# Shaping a nanobody against an AMP-binding protein

The target is the AMP-binding protein of *Actinobacillus delphinicola*.

Target sequence: MQHNKKFPLWQSEHFQQNEGLLEGVVPEDLVYLKDHFAEFPLVPGVVELQWAVDFIPRLIGCESVEIEKIQKLKYQKFLRPNDRFILKLKWLPEKQQVLFELKTVDENCASGTIKVNVLC

Starting nanobody, numbered sequentially: QVQLVESGGGLAQAGGSLRLSCAASGRTRSILSTAWFRQPPGKEREFVAAGYRFVGPTYYADSVKGRFTISRDNAKNTVYLQMNSLKPEDTAVYYCAAANLFGYGGEEEYRYWGQGTQVTVSS

Every structure and binding effect described here is predicted by computation rather than measured.

## The CDR3 aromatics and their neighbours

Q: The nanobody's F102 lies against target L49, Q50, V53, I67 and I70, and its Y104 against target Y32, P44, V46 and V47. What do F102→A and Y104→L do?

A: They are expected to hurt badly, and no reliable binding pose emerges. Losing both rings probably removes too much hydrophobic contact.

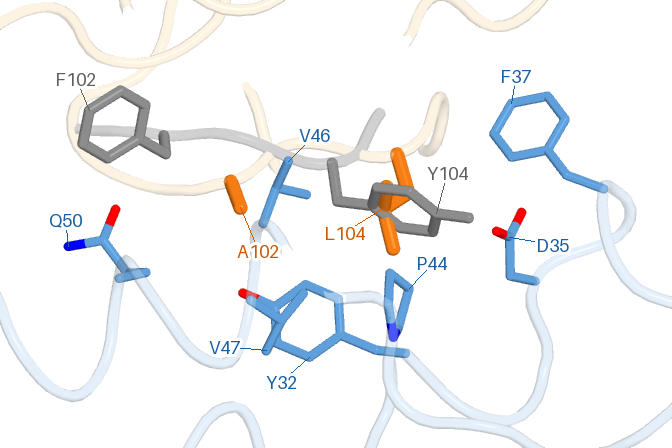
F102→A and Y104→L near target Y32, V46 and Q50, with old side chains gray, new ones orange and target residues blue. The close-ups each come from a single predicted structure, whose polar contacts are dashed; some don't hold up in repeat predictions, and the text doesn't count them.

Q: Binder Y52 and Y59 both touch target V46. What if Y52→F and Y59→F remove their hydroxyls while F102→Y adds one?

A: This mutant is also expected to hurt greatly, so the starting design remains the incumbent. Without a dependable pose, contacts cannot explain why.

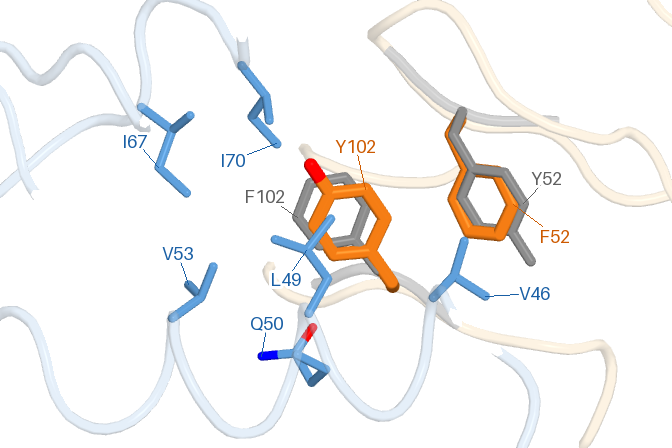
F102→Y and Y52→F near target V46, L49 and I70.

Q: Binder L101 grazes target Q50, and binder G105 has no lasting contact. How do L101→I and G105→N fare?

A: They are expected to help, and both carry forward. I101 packs against target Q50, and N105 hydrogen-bonds to target D35. Binder Y59 also gains contact with target P44 and hydrogen bonds to the target backbone at G45 and V46, suggesting a better fit beyond CDR3.

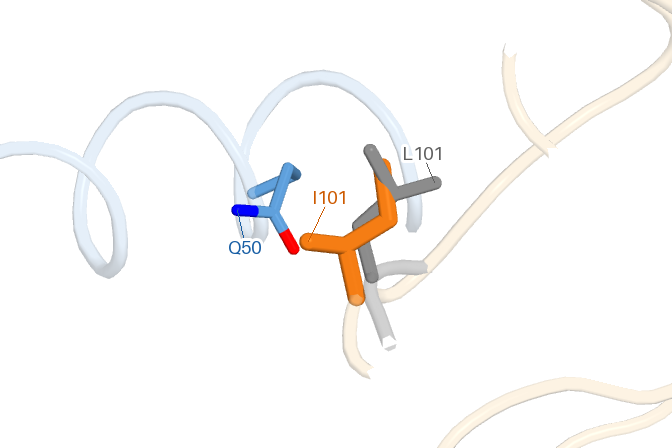
L101→I beside target Q50.

## CDR2 beside the target's I70, L73 and Y75

Q: Binder P57 only brushes target Y75, while binder F102 occupies a largely hydrophobic patch. What comes of P57→L with F102→W?

A: The pair is expected to hurt. L57 reaches target G45, V46 and Y75, but W102 stops packing against target Q50, and binder L32 and V55 lose target I67 and I70, respectively. The larger ring may displace its neighbours.

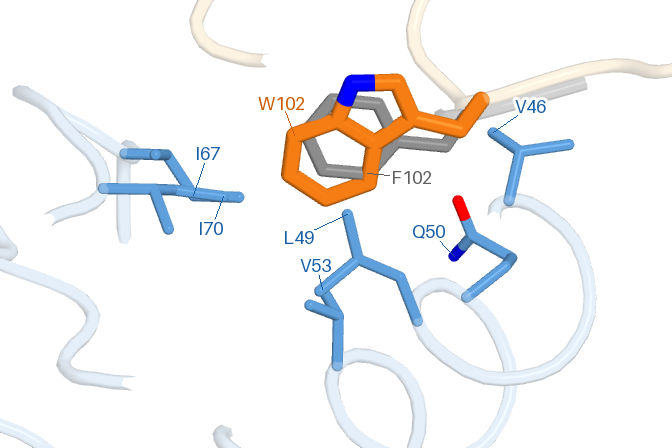
F102→W among target L49, Q50, V53 and I70.

Q: Binder V55 rests on target I70 and L73. What about V55→I together with P57→D, beside target Y75?

A: These substitutions are expected to help, and they join the incumbent. I55 extends to target L49, while D57 packs against target Y75 and hydrogen-bonds to it. An extra carbon and a hydrogen-bond acceptor could both contribute.

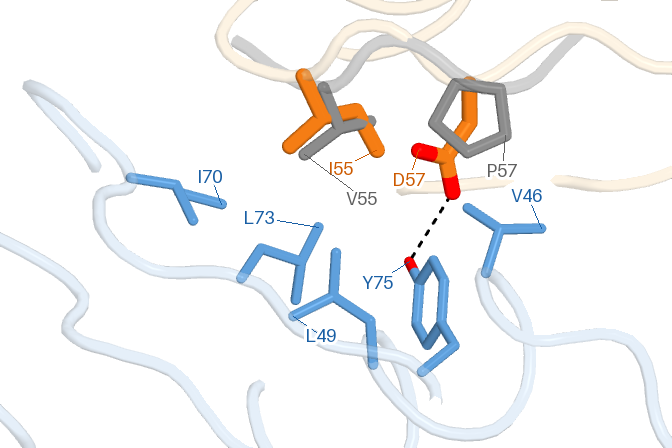
V55→I and P57→D near target L49, L73 and Y75.

## The patch around the target's Y32 and P44

Q: Binder D57 bonds to target Y75, binder I101 meets target Q50, and binder Y104 covers this patch. How do D57→N, I101→L and Y104→S perform?

A: They are expected to hurt severely. S104 keeps only target Y32, while N57 and L101 make just glancing contacts. Serine seems too small to span the patch, though all three sites lose contact together.

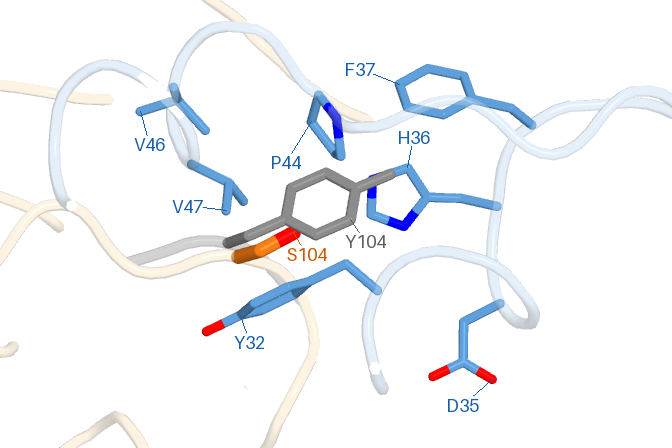
Y104→S near target Y32, P44, V46 and V47.

Q: Binder L32 leans on target I67. What happens when L32→N accompanies Y104→Q?

A: This combination is expected to hurt heavily. N32 hardly reaches target I67, Q104 retains only target Y32, and binder Y59 and F102 also lose contact in places. Polar amides are probably poor replacements on these hydrophobic surfaces.

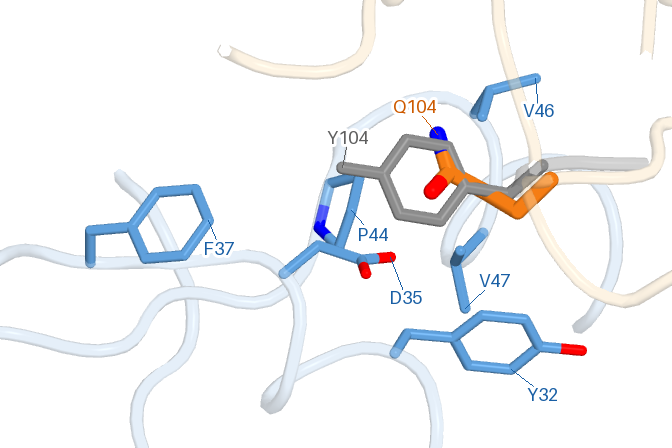
Y104→Q near target Y32, P44 and V47.

## The target strand from I67 to I70

Q: Binder F54 lies along this whole stretch, and binder I55 touches target L49, I70 and L73. What do F54→W and I55→F bring?

A: They are expected to hurt a great deal. F55 adds target V46, but W54 loses target I67, binder D57 lets go of target Y75, and binder F102 stops packing against target Q50. Extra bulk may pry the surrounding interface apart.

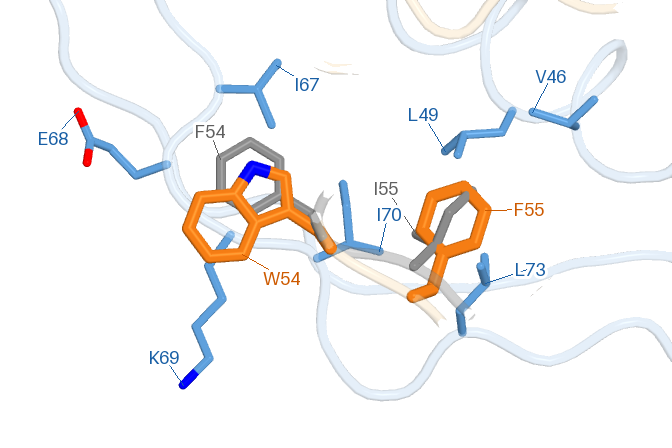
F54→W and I55→F near target L49, I67 and I70.

Q: Binder Y59 packs against target P44 and V46 and bonds to the nearby backbone. How does Y59→E fare alongside F54→H at the strand?

A: Little change is expected, and the incumbent stays. H54 keeps the strand contacts and hydrogen-bonds to the backbone of target I67 and E68, while binder R29 gains a salt bridge to target E66. However, E59 only skims target V46, and binder E108 loses target K6. Gains and losses plausibly cancel.

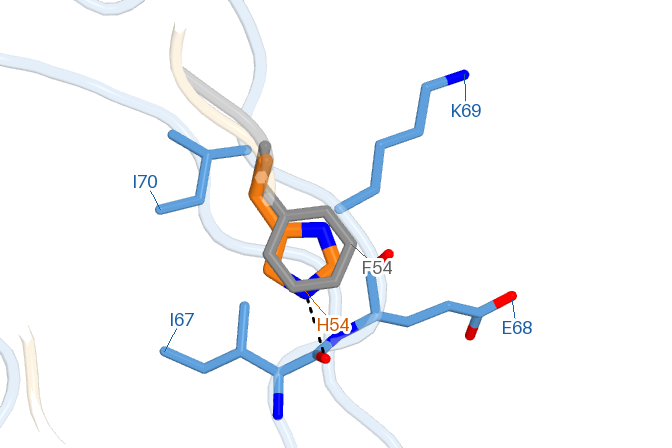
F54→H along target I67, E68, K69 and I70.

Q: What if F54→E and I55→A replace the two hydrophobic side chains that meet at target I70?

A: The mutant is expected to hurt sharply. E54 bonds to the backbone of target I70 but no longer covers target I67 and E68, and A55 scarcely touches anything. New hydrogen bonds from binder R53 to the strand apparently cannot repay the lost packing.

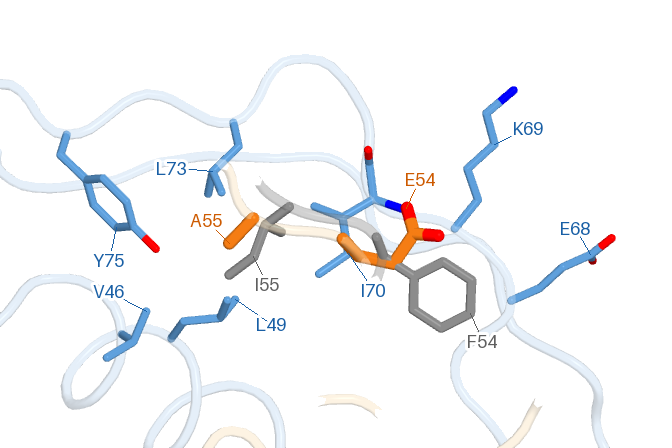
F54→E and I55→A near target K69, I70 and L73.

## Across CDR2 and CDR3

Q: Binder D57 holds target Y75, and binder F102 reaches from target V46 to I70. What follows from D57→K and F102→L?

A: Together they are expected to hurt badly. K57 finds no stable partner, and L102 loses target V53, I67 and I70. Lysine cannot accept a hydrogen bond as aspartate does, and leucine probably underfills the patch.

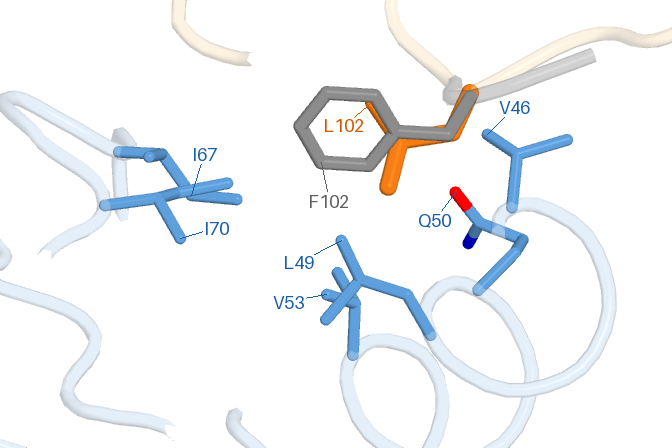
F102→L near target L49, V53, I67 and I70.

Q: I55→V and D57→P restore the starting residues near target L73 and Y75, while Y104→F trims the ring lying on target Y32. What is the result?

A: The trio is expected to hurt greatly. V55 keeps only target L73, and the bond to target Y75 disappears, yet F104 retains tyrosine's packing partners. The reversions likely explain part of the loss, and the missing hydroxyl may matter too.

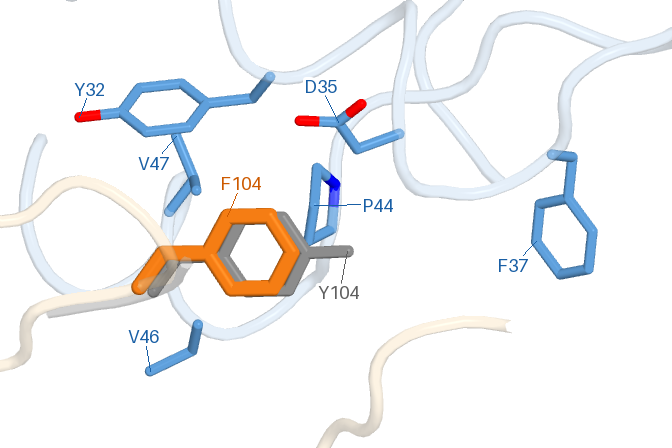
Y104→F near target Y32, D35, P44 and V46.

Q: With binder F54 on the strand and binder D57 bonded to target Y75, what do F54→L and D57→E change?

A: They are expected to make little difference, and neither is kept. E57 preserves the bond, while L54 covers just target I67 and E68. Binder I55 loses target L49, and binder F102 loses target I67. Position 54 apparently can do without a ring.

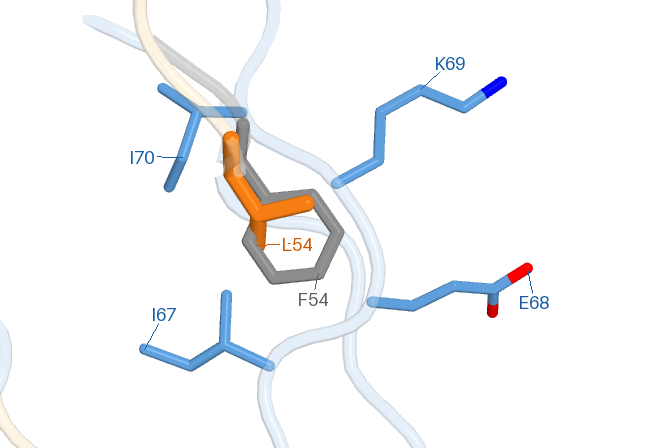
F54→L along target I67 to I70.

## The target's Q50 helix and K6 loop

Q: Binder F102 packs against this helix, and binder E108 forms a salt bridge with target K6. What about F102→T with E108→Y?

A: This pair is expected to hurt severely. The pose shifts, and binder Y59 loses its bonds to the target backbone. T102 hydrogen-bonds to target V46 and Q50, and Y108 touches target K6, but these contacts seemingly cannot replace a ring and a charge pair.

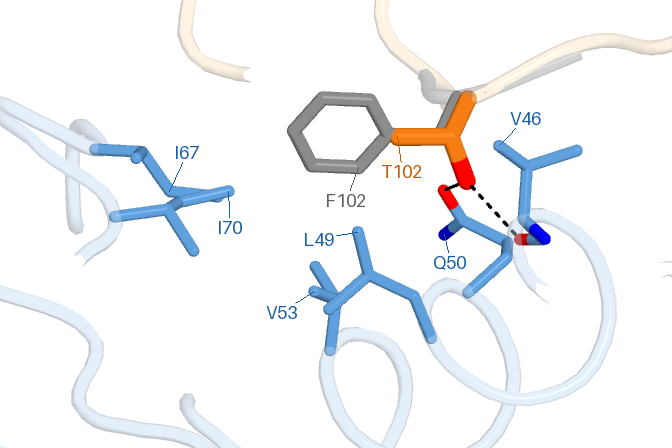
F102→T near target V46, L49 and Q50.

Q: At the same two sites, how does F102→H fare with E108→Y?

A: It is expected to hurt, though less. H102 packs against target V46, L49 and Q50 and adds a hydrogen bond to the last, but misses target V53, I67 and I70. Y108 merely grazes target K6. Histidine's ring may preserve some of the fit that threonine loses.

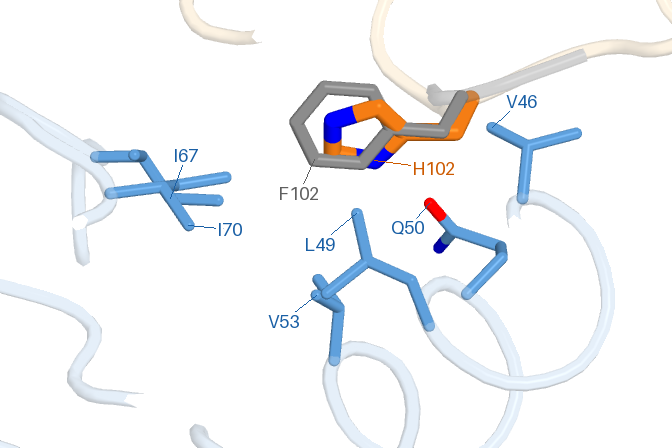
F102→H near target L49, Q50 and V53.

Q: Binder G106 has no regular partner, binder F54 lines the strand, and binder E108 pairs with target K6. What do F54→L, G106→L and E108→D do?

A: They are expected to help, and all three enter the incumbent. L106 settles against target K6, V31 and Y32, and D108 keeps the salt bridge. Packing around L54 shrinks as before, so the new L106 contacts are the likeliest benefit, although no mutant isolates them.

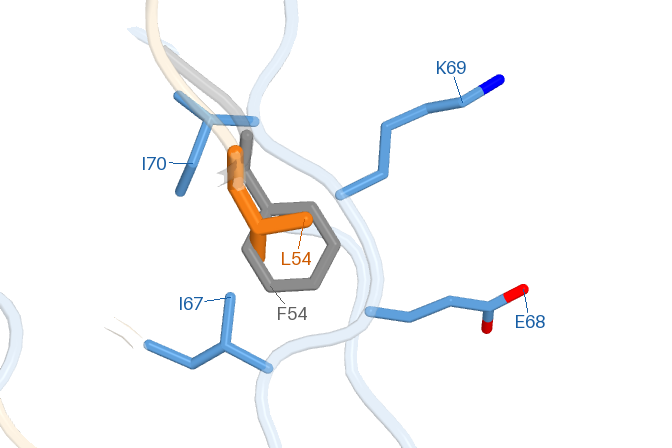
F54→L beside target I67, E68, K69 and I70.

Q: Binder Y52 rests on target V46, and binder F102 still reaches target V53. What happens with Y52→A and F102→Y?

A: The substitutions are expected to hurt. A52 hardly meets target V46, Y102 loses target V53, and binder D57 and Y59 shed some contacts. The added hydroxyl may suit the hydrophobic patch poorly, while alanine probably leaves a gap.

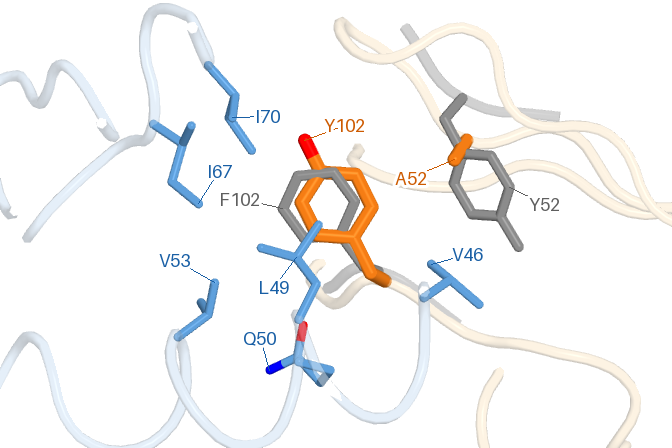
F102→Y and Y52→A near target V46, Q50 and V53.

## The whole interface

The best design carries F54→L, V55→I, P57→D, L101→I, G105→N, G106→L and E108→D, and is predicted to bind far better than the start.

Final sequence: QVQLVESGGGLAQAGGSLRLSCAASGRTRSILSTAWFRQPPGKEREFVAAGYRLIGDTYYADSVKGRFTISRDNAKNTVYLQMNSLKPEDTAVYYCAAANIFGYNLEDEYRYWGQGTQVTVSS

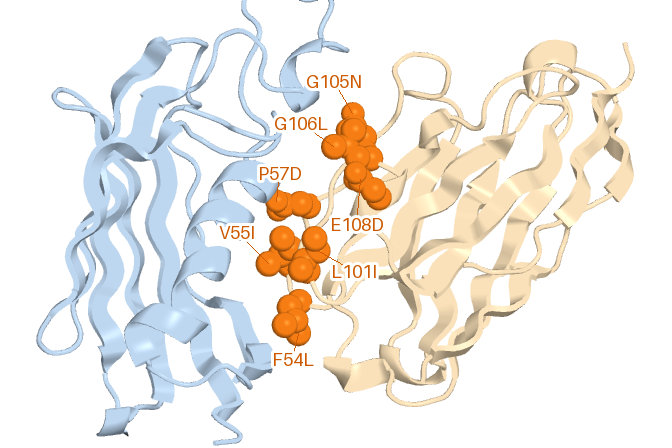
The final complex, with the target pale blue, the binder pale orange and side chains that differ from the start as orange spheres.

The predictions favor two aromatic anchors in the binder: F102 against target V46, L49, Q50, V53 and I70, and Y104 across target Y32, P44, V46 and V47. Every mutant replacing either fares worse, though each carries other substitutions too.

Around these anchors, they favor aliphatic side chains: I55 by target I70 and L73, I101 by target Q50, and L106 by target V31 and Y32. Acidic residues suit binder positions 57 and 108, facing target Y75 and K6, while binder Y52 and Y59 cover target V46. Binder position 54 appears more tolerant, accepting phenylalanine, leucine or histidine.

The predictions argue against enlarging binder positions 54 and 55 together, shrinking the anchors, or trading hydrophobic packing for hydrogen bonds. Polar contacts look most useful when they add to packing that stays in place.